# Mutating an antibody Fv against a bacterial glycoside hydrolase

A tyrosine, flanked by isoleucine and valine in a loop, stood out on the mostly helical surface studied here. The target was a bacterial protein of the glycoside hydrolase family, possibly just one domain of it.

Target sequence: MLSKKLVRYANSAVSCIYVPISAKMLASFIDFNYNVGEYRFCHSSTVELLNKREYEAACEGMRKYTLSG

Starting antibody Fv: VH: EVHLQQSGPELVKPGASVKMSCKTSGYTFTRHFMHWMKQSHGKSLEWIGGINPSSGYTTYNQKFKVRATLTVGRSSSTAYMDLRSLTSEDSAVYYCVRADGYNPRTFDVWGAGTTVTVSS VL: DIVLTQSPGSLTVSLGQRATISCRASESVKRVFLNFMHWYQQKPGQSPKLLIYRASELQFGIPARFNGSGSGTDFALTINPVEADDVATYFCQQTGNMQRTFGGGTKLEIK

This is the structural model for those sequences.
Amino acid sequence: MLSKKLVRYANSAVSCIYVPISAKMLASFIDFNYNVGEYRFCHSSTVELLNKREYEAACEGMRKYTLSG
Amino acid sequence: EVHLQQSGPELVKPGASVKMSCKTSGYTFTRHFMHWMKQSHGKSLEWIGGINPSSGYTTYNQKFKVRATLTVGRSSSTAYMDLRSLTSEDSAVYYCVRADGYNPRTFDVWGAGTTVTVSS
Amino acid sequence: DIVLTQSPGSLTVSLGQRATISCRASESVKRVFLNFMHWYQQKPGQSPKLLIYRASELQFGIPARFNGSGSGTDFALTINPVEADDVATYFCQQTGNMQRTFGGGTKLEIK
């Protein structure tokens, strides 16, 4: 059974990701979304890069954001 | 009250460019994506593109990517669209449209539109 | 491309009756748990107004007589009861992919 938190953050993550991503990558971005919050996630440079299909740059941006916060 | 004030009507000749504006008020300009839509007379709507006012990041419908440029003036809380190489098929009403901050796939506030007429 | 087909193209109803407008997507617009289909009302001479987002969520300030339903590829907007103020063209829009396609519209008239 999926938790209400998992469902919430999965839904909000897919609300702003327009490109195909693997299940592993989606899980990482759901975790990132949970940690930084839905607003910051959807307006982040990480998601902007992801939506350009710049997967490596998006993952690097996620690491940088996590280290700075 | 959230308001999107669009610039007035444009009458232009084929081949010209037009730059239209969308001045916003009643909310924090940089916290919402801004999008542009085209509606030809008696027809449905088409998405042209969107811009993140905070970063300047843009996305475009491939149909418009070559001829449309979206920009913002953050200090004036204004979004702009420059549409180039106009033809009679570009005669339409153009809307600026705000995306919801938490649900950015949802377009919650629309401007009144800018009518562009390309003379034949 | 995700193509949206609205039906009917126009609809004439009596005041107080039910109006139902359908929108079919050529591909699913459901992403994980959410359906990215939206409904707009456009009255003559006005810009579109958001009615329903994510298939079934009522936008703030919209009367409860507007109801959205459906999932995946098949969606409907129901207006019950229809009032005189509802004379307008109604559009569906998908945001399941970057194209953000609109349906062709359905004109609602009162007889």

All structures and changes in binding described here were computed predictions, not experimental observations. Each candidate carried one mutation and was compared with the template, the top-ranked design up to that point. Binder residues are marked VH or VL and numbered sequentially along each chain, not by an antibody numbering scheme.

## VH Y57H

This mutation replaced a CDR-H2 tyrosine with a smaller aromatic residue. The starting design could not be placed reliably on the target, so VH Y57 had no assignable contacts. The candidate ranked about the same, and the template was kept. Its placement was equally uncertain, leaving nothing structural to interpret.

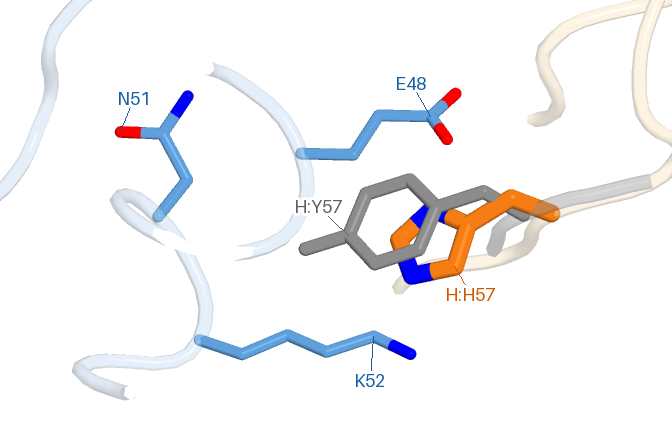
VH Y57H beside target E48, N51 and K52, with the old side chain in gray, the new one in orange and target residues in blue. These views use one predicted model apiece and draw its polar contacts as dashes; the text follows the consensus of the predictions, so the two can differ.

## VL M98N

In CDR-L3, a flexible, hydrophobic methionine with no established partners became a shorter, polar asparagine. This candidate ranked worse. It too lacked a trustworthy pose, so contacts could not explain the decline.

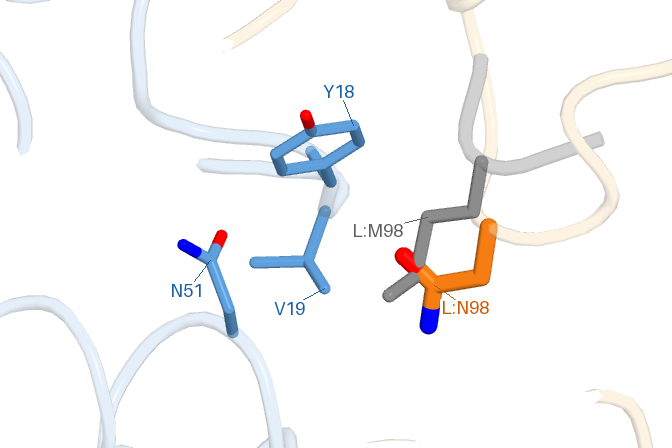
VL M98N with target Y18, V19 and N51.

## VL L34F

A phenylalanine ring replaced VL L34 in CDR-L1, whose contacts were likewise unknown. The ranking worsened, and leucine stayed. With the binding geometry still unresolved, the cause remained open.

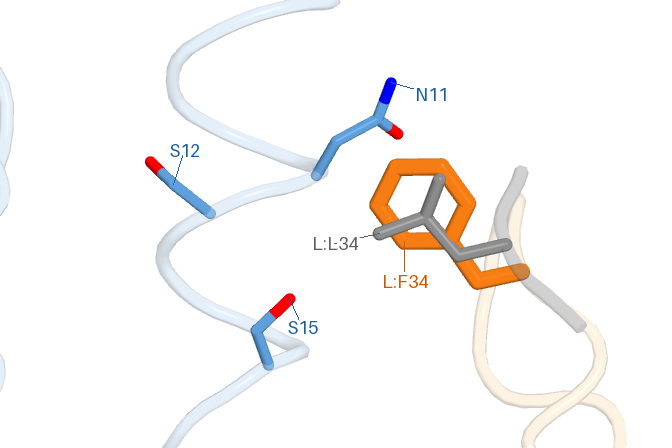
VL L34F with target N11, S12 and S15.

## VH Y102K

VH Y102 in CDR-H3, also without defined contacts, gave way to a positively charged lysine. The candidate ranked better and became the template.

A credible pose now emerged, with VH K102 lying against target E38 and Y39. Lysine's hydrocarbon stem can rest on an aromatic ring, and its charge plausibly suited the glutamate. It also came near the positive target R8, a possible repulsion that the gains apparently outweighed.

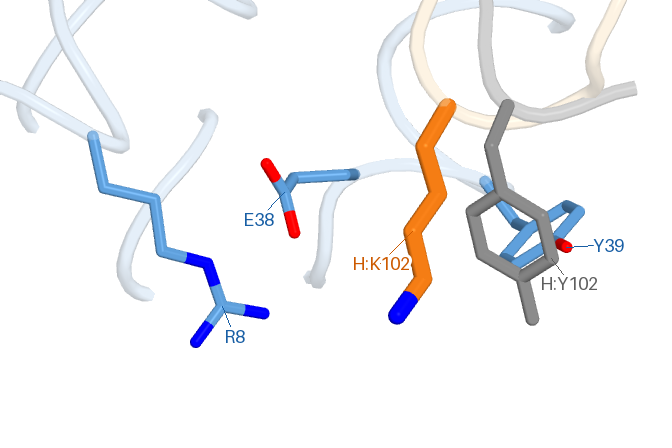
VH Y102K with target R8, E38 and Y39.

## VL F33Y

VL F33 in CDR-L1 rested against target N11, and the mutation added a hydroxyl to its ring. Tyrosine ranked better and was carried forward.

VL Y33 hydrogen-bonded to the backbone of target A10 and N11 and to the N11 side chain, while contacting A10, N11 and V14. Neighboring VL V32 also reached target L26. The hydroxyl probably gave the ring a polar anchor on this helix.

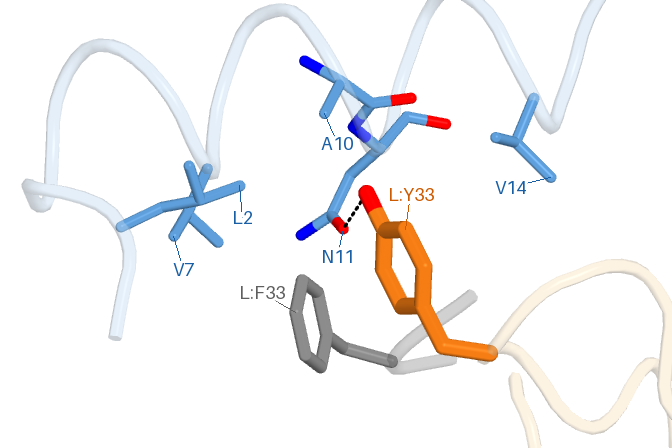
VL F33Y with target L2, V7, A10, N11 and V14.

## VH N103R

The CDR-H3 asparagine VH N103 formed a hydrogen bond with target S15. With arginine in its place, the candidate ranked far worse. The model could no longer settle on a binding arrangement. A long, charged side chain may not have fitted where a compact amide had, though no contacts were available to confirm this.

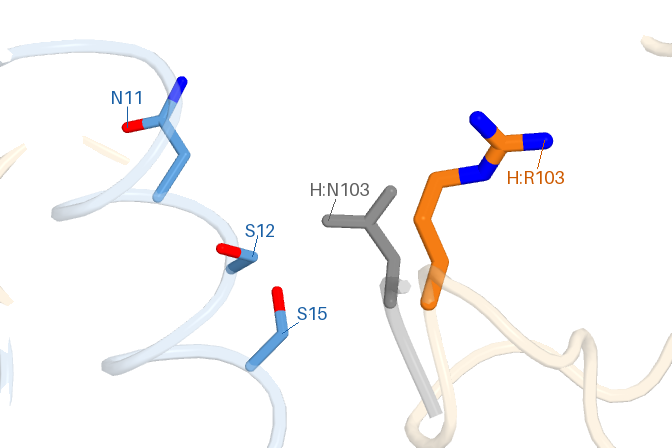
VH N103R with target N11, S12 and S15.

## VH N52Q

VH N52 in CDR-H2 hydrogen-bonded to both target E48 and the backbone of target H43. Glutamine, the same amide with one more methylene, ranked worse.

The H43 bond survived, but the E48 bond did not. Also lost were the VH S55 bond to target E48, the VH F33 contact with target C42 and the VL R100 bond to target Y18. The extra length seemed to disturb a closely spaced polar network.

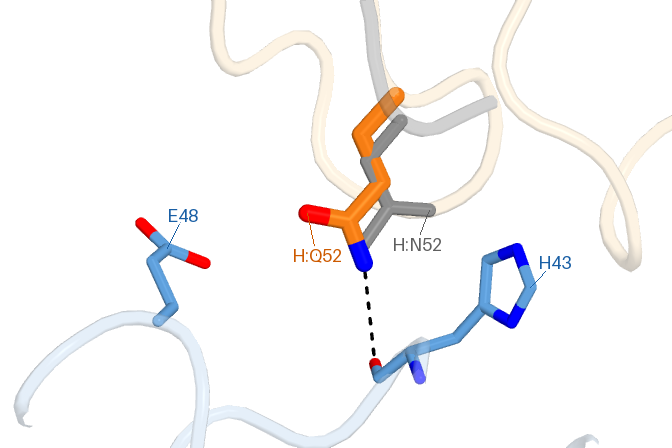
VH N52Q with target H43 and E48.

## VL L34V

VL L34, by now seen against target N11 and V14, was shortened to valine. A far worse ranking followed.

Valine reached only V14. VL V32 lost target L26, and VL Y33 lost its bond to the target A10 backbone and its contact with V14. Leucine probably helped seat the whole loop. Since phenylalanine had also fared poorly in the starting design, shape appeared to matter beyond simple hydrophobicity.

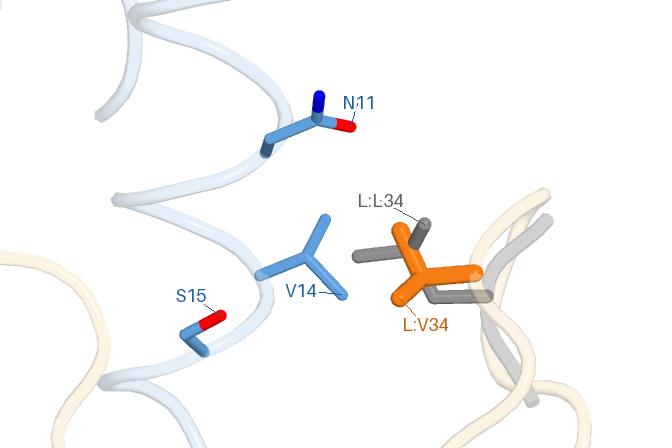
VL L34V with target N11, V14 and S15.

## VL Y33Q

Glutamine replaced VL Y33, which lay against target A10, N11 and V14 and hydrogen-bonded to A10 and N11. This candidate ranked far worse.

VL Q33 still bonded to target N11 but now leaned on V7, and the pose shifted. VL R31, V32 and M98 picked up target V14, A10 and N51, respectively, while VH F33 left target C42 and VH K102 left target E38 and R8. Hydrogen bonding without a ring was apparently insufficient to hold the arrangement.

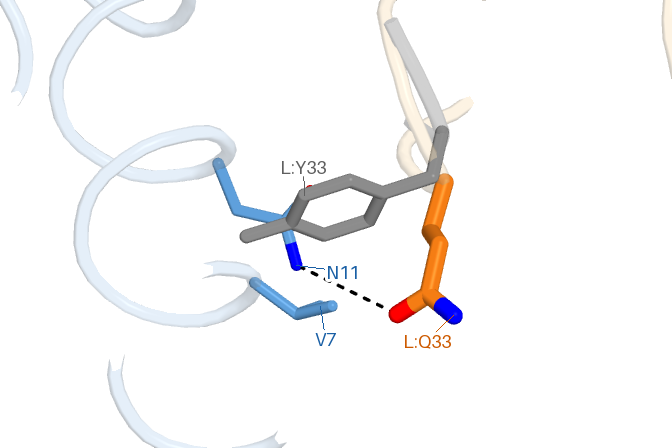
VL Y33Q with target V7 and N11, the old binder laid onto the new pose.

## VH R31H

VH R31 in CDR-H1 touched target Y39 and used its own backbone to hydrogen-bond to target H43. Changing it to histidine left the ranking essentially level, so arginine remained. Both interactions persisted, suggesting that neither depended on arginine's charge.

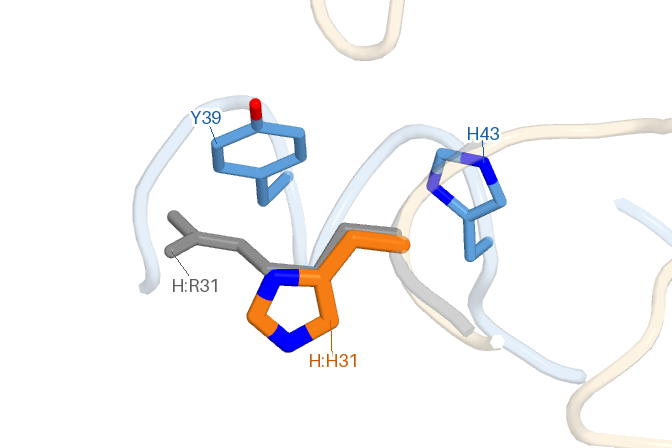
VH R31H with target Y39 and H43.

## VL Y33S

Serine kept a hydroxyl at VL position 33 but removed the ring that covered target A10, N11 and V14. The result ranked far worse.

VL S33 bonded to target N11 without that packing, and the pose shifted. VH F33 lost target C42, VH N52 lost its bond to target H43, and VH K102 lost target Y39. New contacts elsewhere, including VL R31 with target V14, did not compensate. Taken together, the variants suggested that the ring supplied the fit and the hydroxyl improved it.

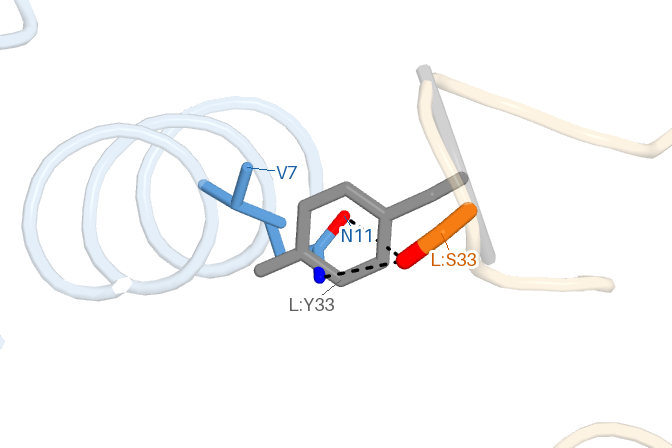
VL Y33S with target V7 and N11, the old binder laid onto the new pose.

## VH S55Y

VH S55 in CDR-H2 formed a hydrogen bond with target E48. The much larger tyrosine ranked worse. It settled against target S44 and S45 and gave up the E48 bond. Its hydroxyl was probably carried too far out to reach the carboxylate.

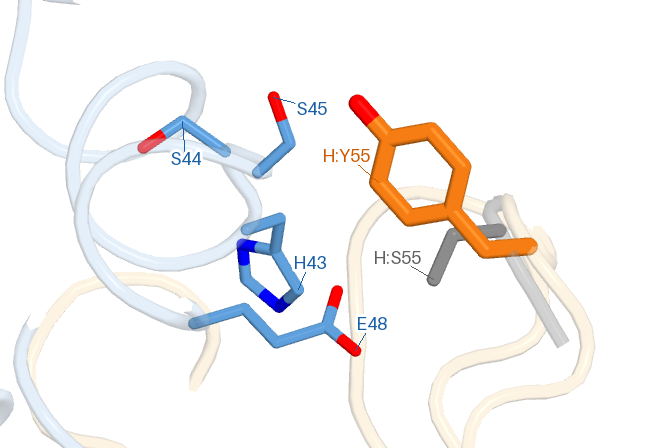
VH S55Y with target H43, S44, S45 and E48.

## VH R31M

Methionine offered an uncharged alternative to VH R31, which met target Y39 and bonded through its backbone to target H43. The candidate ranked on a par with the template and was not adopted. As with histidine, both interactions remained, so this position seemed tolerant of quite different side chains.

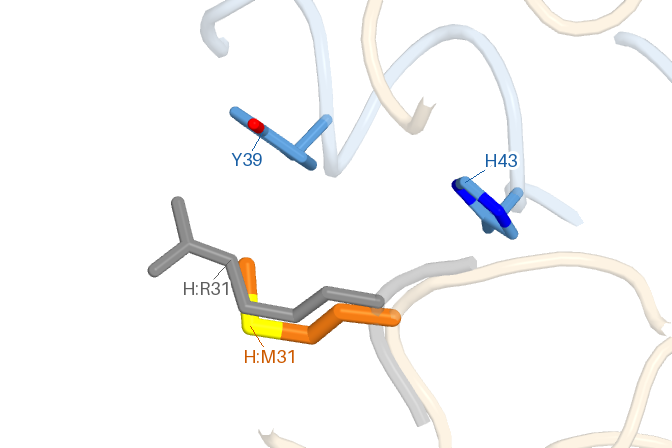
VH R31M with target Y39 and H43.

## VH F33D

In CDR-H1, VH F33 lay against target C42 and H43, and its backbone hydrogen-bonded to H43. Substituting aspartate gave a candidate that ranked worse.

VH D33 made a side-chain hydrogen bond to target H43 but lost the ring's packing. The bonds from VH R31 and N52 to target H43, and from VH N52 to target E48, also disappeared, although VH T30 gained a backbone bond to target Y39. The ring had probably supported the surrounding polar contacts.

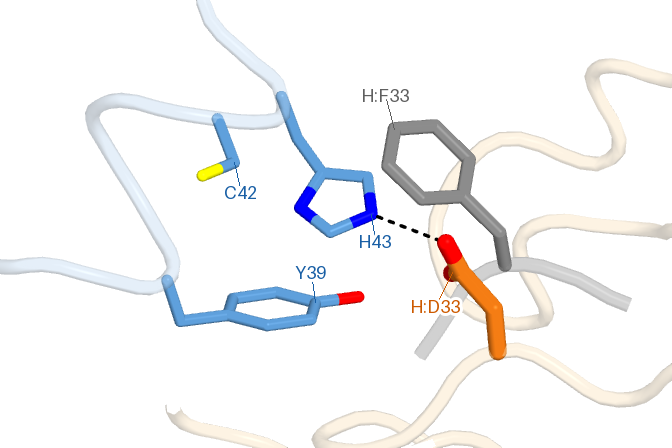
VH F33D with target Y39, C42 and H43.

## VH F33L

Leucine kept VH position 33 hydrophobic while removing the ring that spanned target C42 and H43. It ranked far worse.

VH L33 touched only H43 and lacked the backbone bond, and VL R100 lost its bond to target Y18. Both substitutions pointed to a need for a broad, flat side chain, though the contacts did not clearly explain why leucine cost more than aspartate.

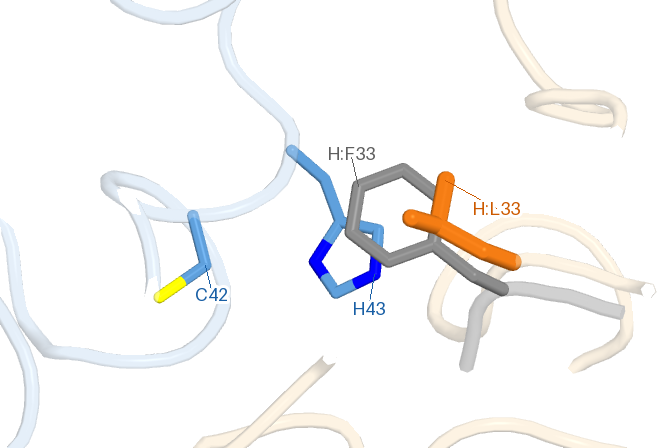
VH F33L with target C42 and H43.

## VL R31Y

VL R31 in CDR-L1 only grazed target V14. With tyrosine there, the candidate ranked better and took over as the template.

VL Y31 nestled against target V14, I17, Y18 and V19 and hydrogen-bonded to the V19 backbone. VL Y33 gave up its packing against target N11 but kept its hydrogen bonds. An aromatic ring likely suited this hydrophobic loop better than a charged arginine, with the hydroxyl finding an available backbone partner.

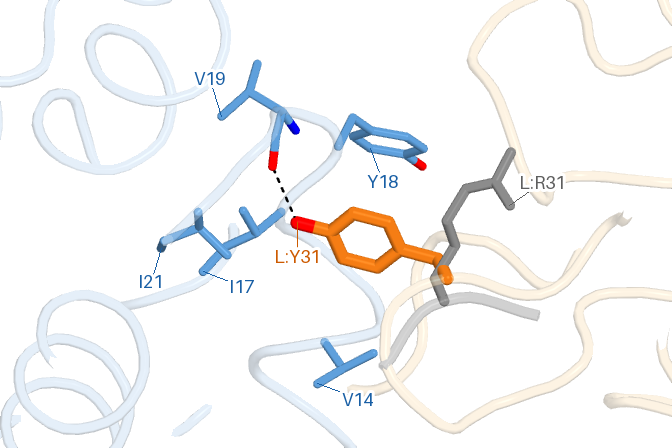
VL R31Y with target V14, I17, Y18, V19 and I21.

## The resulting design

The best design combined VH Y102K, VL F33Y and VL R31Y. It ranked far better than the start and had a confidently predicted interface, in which VH K102 formed a salt bridge with target E38.

Final sequence: VH: EVHLQQSGPELVKPGASVKMSCKTSGYTFTRHFMHWMKQSHGKSLEWIGGINPSSGYTTYNQKFKVRATLTVGRSSSTAYMDLRSLTSEDSAVYYCVRADGKNPRTFDVWGAGTTVTVSS VL: DIVLTQSPGSLTVSLGQRATISCRASESVKYVYLNFMHWYQQKPGQSPKLLIYRASELQFGIPARFNGSGSGTDFALTINPVEADDVATYFCQQTGNMQRTFGGGTKLEIK

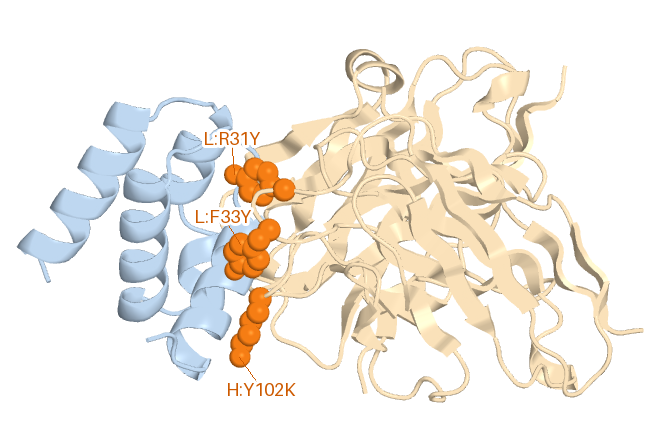
The whole final complex, with the target in pale blue, the binder in pale orange and side chains differing from the start as orange spheres.

## What this target wanted from a binder

Along the target surface from A10 to V19, the predictions favored tyrosines at VL 31 and 33, each pairing ring packing with hydrogen bonding to the target backbone, and leucine at VL 34. In CDR-H3, they favored lysine at VH 102 beside target E38 and Y39, and a compact asparagine at VH 103 against target S15. VH P104 and R105 also contacted this region around S15, but were never varied.

Around target C42, H43 and E48, the predictions favored an aromatic ring at VH 33 and short polar side chains at VH 52 and 55. VH 31 was permissive, accepting arginine, histidine or methionine.

The changes to avoid, by these predictions, were removing the ring at VH 33 or VL 33, resizing VL L34, lengthening the polar residues at VH 52, 55 or 103, and, on weaker structural evidence, placing asparagine at VL 98.